Fitting a minibinder to a DUF3024 domain

How can a small helical protein grip a surface that mixes charged side chains, greasy patches and exposed backbone? Polar groups need partners to replace the water they shed, while nonpolar groups need a close fit. That is the problem posed by this site on a DUF3024 domain-containing protein from the Terrabacteria group. All structures, and all gains, losses and ties, are computational estimates rather than measurements.

The target sequence: MAAVRDLDLARIRAYCAQRLPAQHRGEARVEATVRGRSVTIFDCRPPWQANLTEWSRVPVAQLRFDLVEERWTLYWADRNSRWHLYDDIEPGTVTELLAEIDRDPINIFWG

The 79-residue starting binder: MTEFEKELEKRMNEIYEKVAAKVYKGVPKRAAALELKALGNELYAEQLKSSPPKDPFEAEFFFKDVMRDSLRDLFSIGQ

The binder meets the target through its second and third helices. Each round makes a substitution in the template, the best design so far, and is judged against it.

Were the binder to carry F75W, how would it fare? Likely worse than the template. F75, in the third helix, rests against the target's W76, I106 and I108. Tryptophan keeps W76 and I106 but loses I108, and the binder's Q79 leaves the target's H84. The binder's A33 and L71 gain contact with I106, yet the larger ring seems to fit this nonpolar patch poorly.

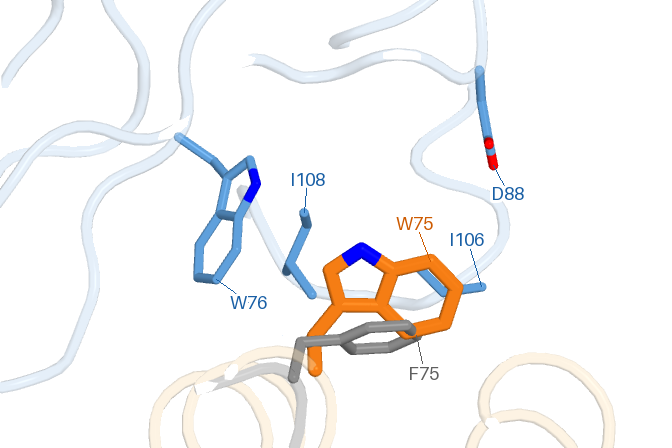
F75W beside target W76, D88, I106 and I108, with the old side chain gray, the new one orange and target residues blue. Dashes in these pictures mark polar contacts in a single prediction; only those that persist from model to model count as bonds in the text.

If F57Y were made, would binding suffer? No, it is predicted to hold steady. F57, in the third helix, only grazes the target's Q23, whereas tyrosine lies against its H24 and E27. These contacts apparently add little, and the template keeps phenylalanine.

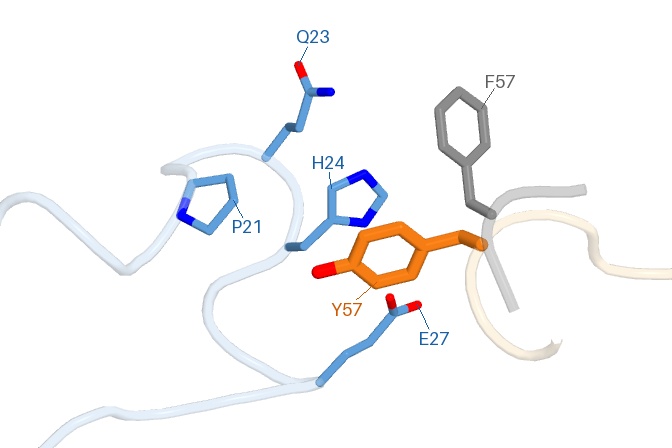
F57Y with target P21, Q23, H24 and E27.

How does D55N affect the computed favourability of binding? It goes up, and this design becomes the template. Neither aspartate nor asparagine at this loop position holds a lasting contact with the target, though the binder's F57 now meets the target's E27. Removing a negative charge may ease repulsion or shift the loop, but the contacts do not establish a cause.

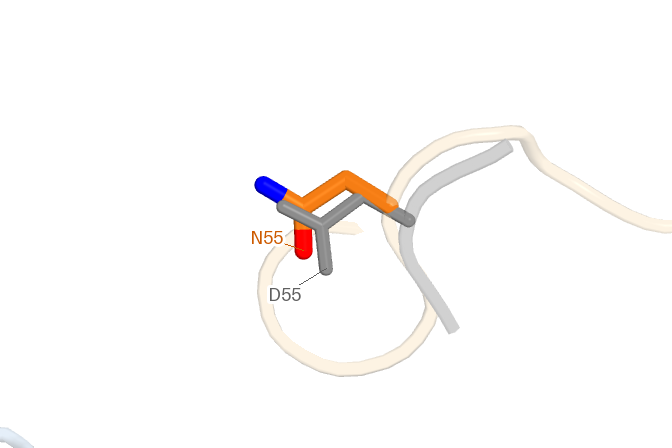
D55N, with no target residue close enough to be drawn.

How would a binder carrying R30M fare? Likely on par with the template, which stays. R30, in the second helix, forms a salt bridge with the target's D88. Methionine gives that up and leans on the target's I106 instead, so a nonpolar contact seems to compensate for the lost ionic one.

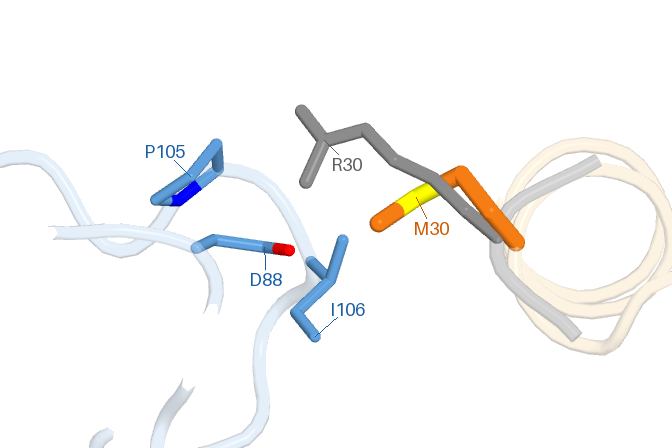
R30M with target D88, P105 and I106.

Would binding suffer under R72H? Yes, severely, according to the prediction. From the third helix, R72 hydrogen-bonds to the target's backbone at P59, V60, A77 and I108 while lying against W76, A77 and I108. Histidine still touches W76 and I108 and adds D78, but keeps only the hydrogen bond to I108. It probably lacks the reach and spread of donors that arginine offers, and new contacts elsewhere do not compensate.

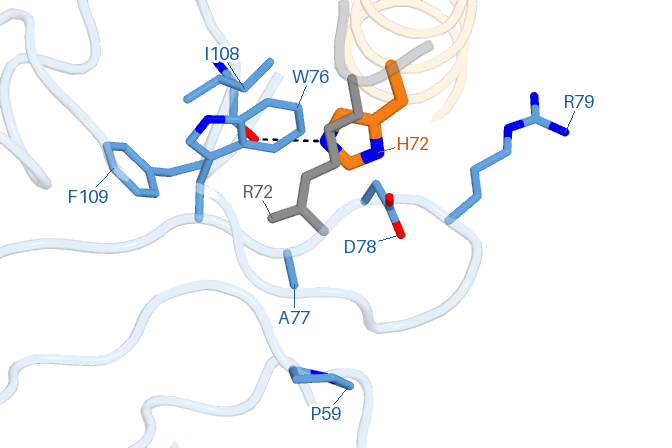
R72H with target P59, W76, A77, D78, R79, I108 and F109.

What does R30N do to the predicted favourability of binding? It goes down. The salt bridge to the target's D88 disappears, and asparagine finds no stable partner. Methionine could trade D88 for I106, but this shorter side chain seems to reach neither.

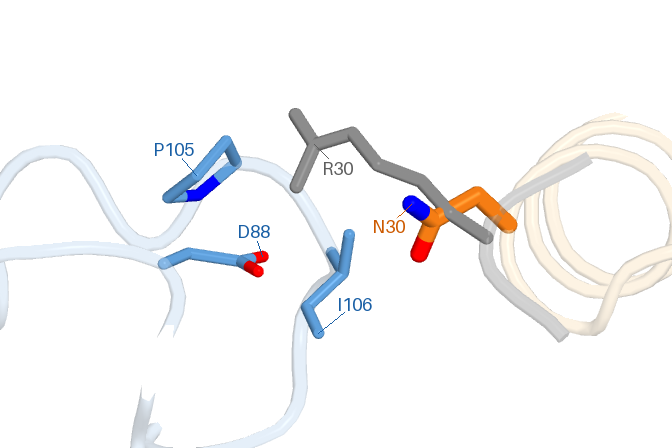
R30N with target D88, P105 and I106.

Were the binder to carry R72F, how would it compare? Likely far worse than the template. The variant cannot be placed reliably on the target, so its contacts are unknown. A phenyl ring donates no hydrogen bonds, and presumably cannot replace those that arginine makes to the target's backbone.

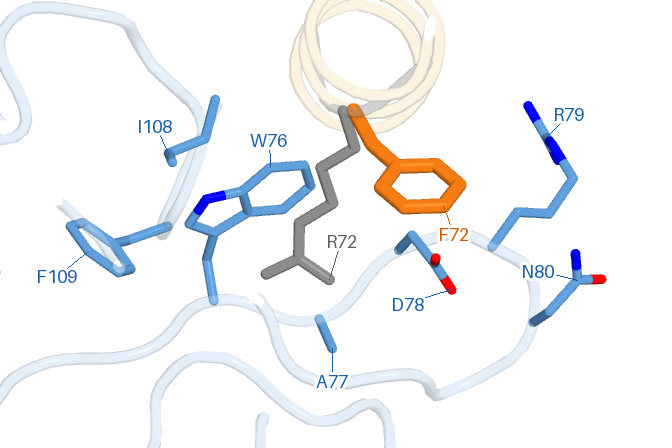
R72F, laid onto the earlier design's pose, with target W76, A77, D78, R79, I108 and F109.

If R72V were made, would binding suffer? Yes, the predicted loss is large. Valine touches only the target's D78, abandoning arginine's hydrogen bonds and its contact with W76. The binder's F61 also leaves the target's R45, and a new salt bridge from binder D69 to target R79 is no rescue. With histidine, phenylalanine and valine all falling far short, the site appears to need arginine's long reach and guanidinium tip.

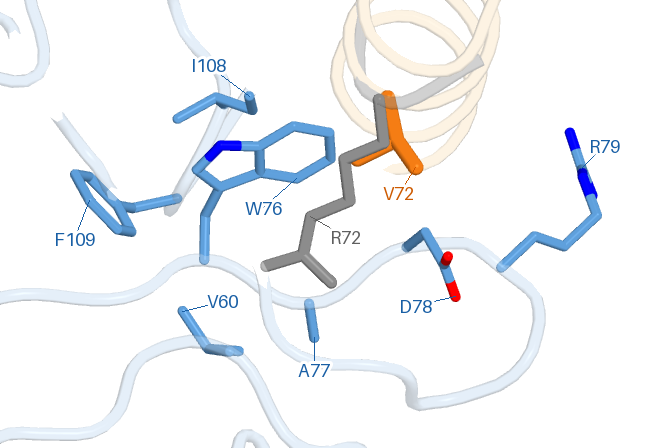
R72V with target V60, W76, A77, D78, I108 and F109.

How is the modelled favourability of binding affected by K64F? It falls. K64, in the third helix, rests against G111, the target's last residue, while phenylalanine merely brushes W110 and G111. A flexible, positive side chain may suit this chain end better than a rigid ring.

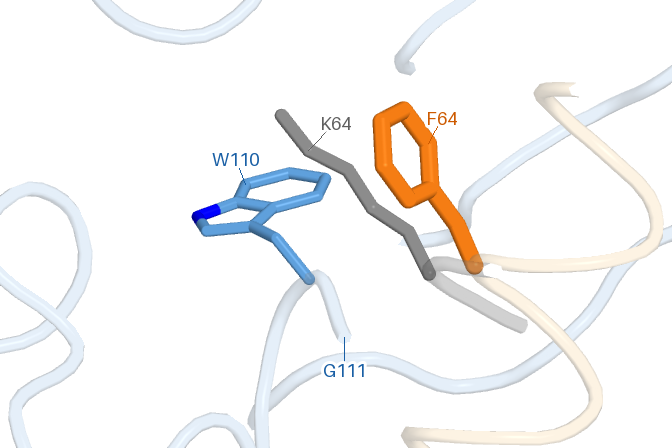
K64F with target W110 and G111.

How would the binder fare with D69E? Probably about as well as the template, which is retained. D69, in the third helix, has only a glancing contact with the target's R79. Glutamate offers the same charge on a longer arm but forms no lasting contact, so little is gained or lost.

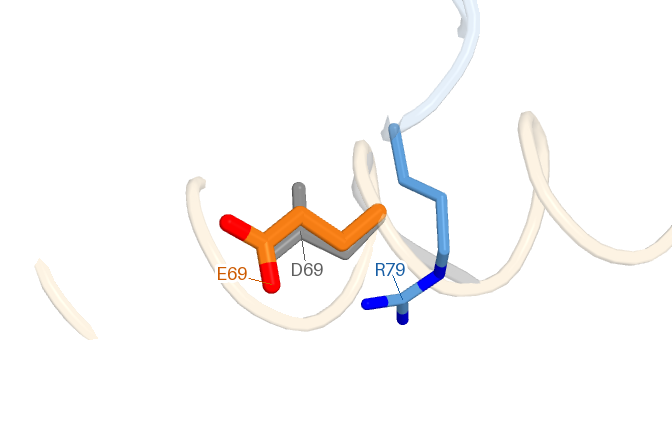
D69E with target R79.

Would Q79M harm binding? No, it is expected to stay level, and the template is unchanged. Q79, the binder's last residue, lies against the target's H84. Methionine keeps that contact and adds the target's W76, but extra packing from a possibly mobile tail seems to count for little.

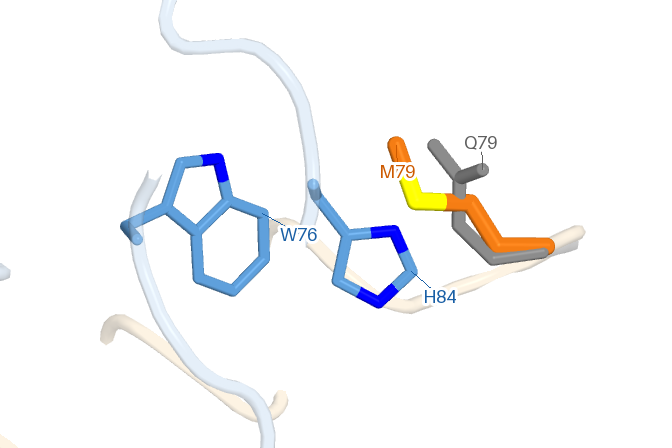
Q79M with target W76 and H84.

What happens to the computed favourability of binding with S76R? It drops. The binder's S76, in the third helix, just skims the target's W76 and D78. Arginine presses against both, though without a salt bridge to D78. Binder D69 pairs with target R79, while binder Q79 loses target H84. The added bulk may crowd this part of the interface.

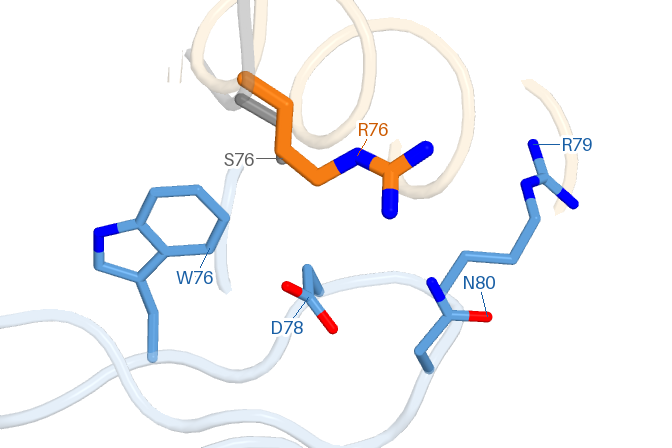
S76R with target W76, D78, R79 and N80.

Were the binder to carry F75M, how would it fare? Likely better than the template, which it replaces, with N55 carried along. Methionine touches the same target residues as phenylalanine, W76, I106 and I108, and the binder's A33 and L34 now close against I106. Binder K37 loses its hydrogen bond to target N107, and binder F57 leaves target E27. A slim, flexible side chain plausibly lets the helices settle around the patch better than either aromatic ring.

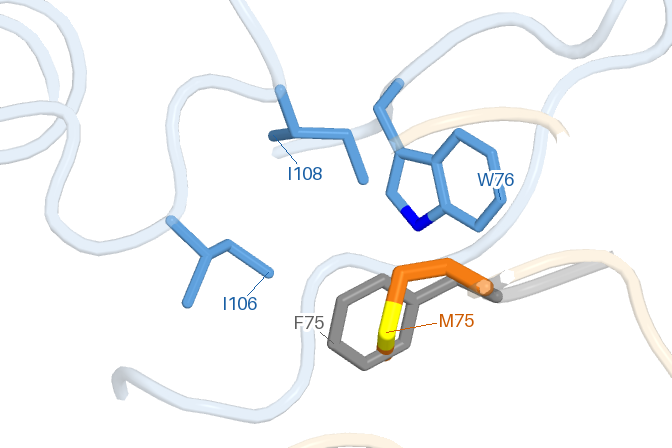
F75M with target W76, I106 and I108.

If M1F were made, would binding suffer? Yes, it is predicted to weaken. Neither residue at the start of the binder holds on to the target. Elsewhere, binder A33, M67 and R68 lose contact with target I106, N107 and I108 respectively, while binder F57 gains target E27 and binder R72 gains I108. Any effect appears indirect, and the contacts do not show how it arises.

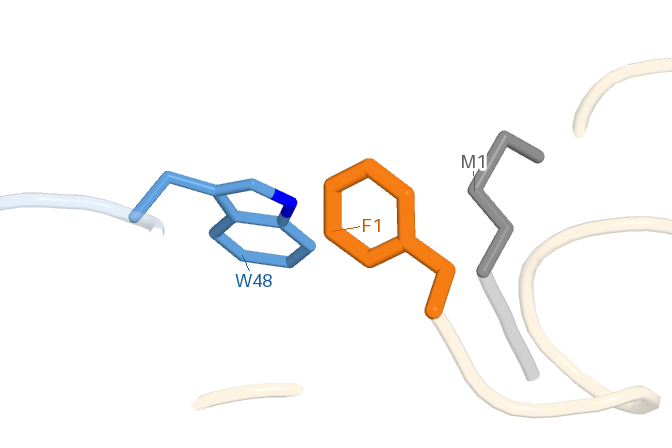
M1F with target W48.

How does R30Y affect the predicted favourability of binding? It is essentially unaffected, so arginine stays. Tyrosine gives up the salt bridge but still touches the target's D88 and also reaches I106, amid small shifts elsewhere. Together with the methionine and asparagine results, this suggests that reach matters more than charge at position 30.

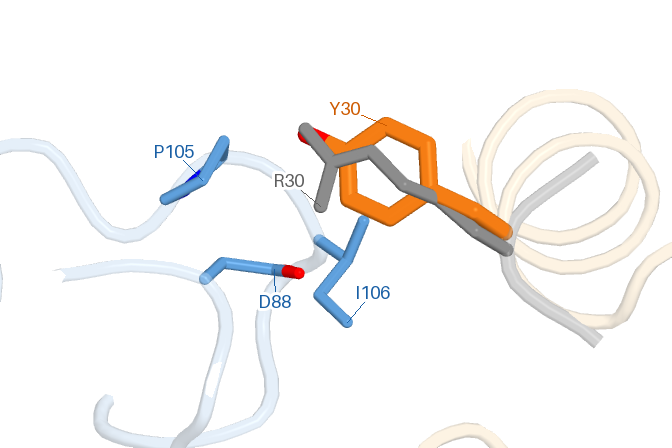
R30Y with target D88, P105 and I106.

How would a binder carrying M75R compare? Likely worse than the template. Arginine preserves methionine's contacts with the target's W76, I106 and I108 and adds salt bridges to its D87 and D88. However, binder L34 parts from I106 and binder Q79 from target H84. Bringing a charge into a nonpolar patch may cost more than the salt bridges return.

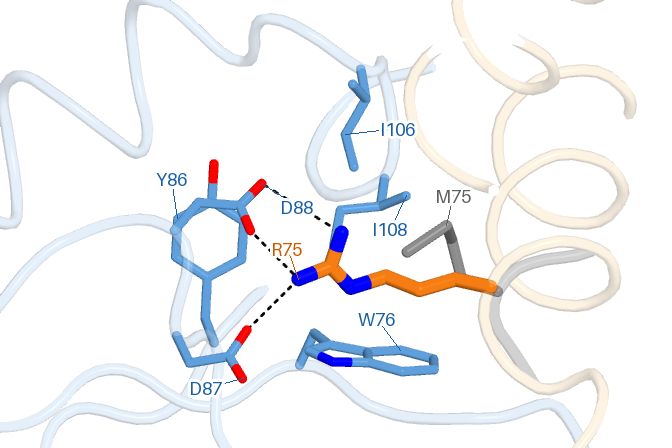
M75R with target W76, D87, D88, I106 and I108.

Would binding suffer with R68M? Yes, it is predicted to suffer greatly. R68, in the third helix, forms a salt bridge with the target's D43, hydrogen-bonds to the backbone of F109 and lies along I108, F109 and W110, despite the like charge of the target's nearby R45. The methionine variant yields no trustworthy bound structure. Methionine can mimic arginine's stem but not its tip, so the lost polar interactions are the likely cause.

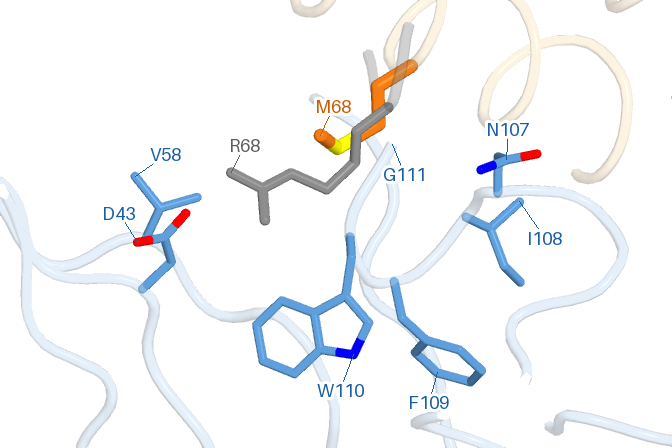
R68M with target D43, V58, I108, F109 and W110.

How is the computed favourability of binding affected by D69N? It stays about the same, and the template stands. Asparagine, like aspartate, only grazes the target's R79. The salt bridge from binder D65 to target R45 disappears without evident cost. As with glutamate, position 69 seems to contribute little.

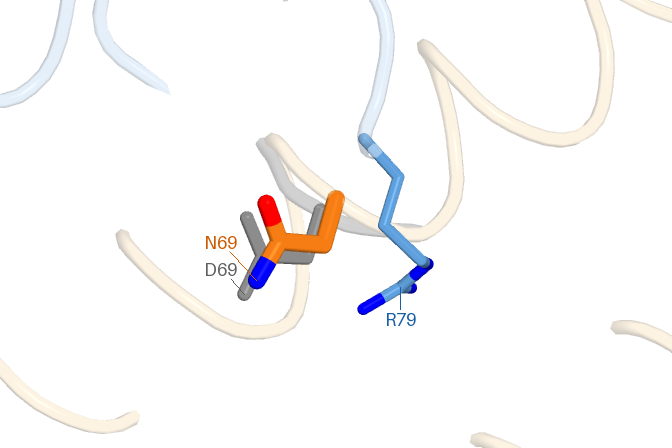
D69N with target R79.

The best design overall carries D55N + F75M. It is predicted to bind far better than the starting binder, and its interface is modelled with confidence.

Its sequence: MTEFEKELEKRMNEIYEKVAAKVYKGVPKRAAALELKALGNELYAEQLKSSPPKNPFEAEFFFKDVMRDSLRDLMSIGQ

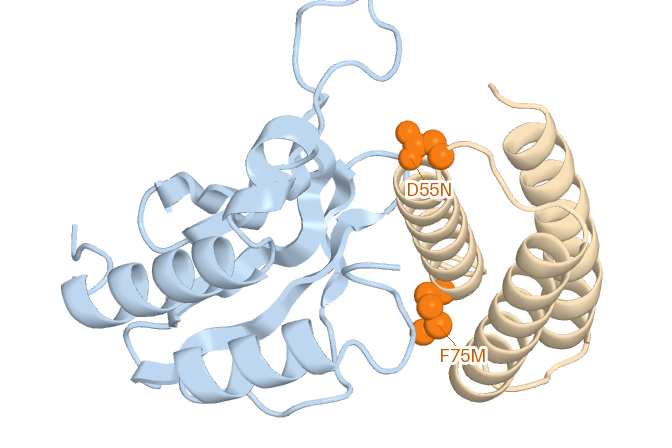
The final complex, with the target pale blue, the binder pale orange and the side chains that differ from the start as orange spheres.

What, then, does this target want? The predictions favor arginine at binder positions 68 and 72, the first pairing with the target's D43 and F109 backbone, the second donating hydrogen bonds to its backbone at P59, V60, A77 and I108. Every replacement tried at either position brings a large predicted loss. At binder position 75 they favor flexible, nonpolar methionine against the target's W76, I106 and I108, with the binder's A33, L34 and L71 also gathered around I106.

Around this core, the predictions favor a side chain at binder position 30 long enough to reach target D88 or I106, lysine over phenylalanine at 64, serine over arginine at 76, and asparagine over aspartate at 55. Positions 57, 69 and 79 tolerate the substitutions tried. The predictions argue against tryptophan or arginine at 75, asparagine at 30 and phenylalanine at 1, and against assuming that an extra contact or salt bridge makes a better design.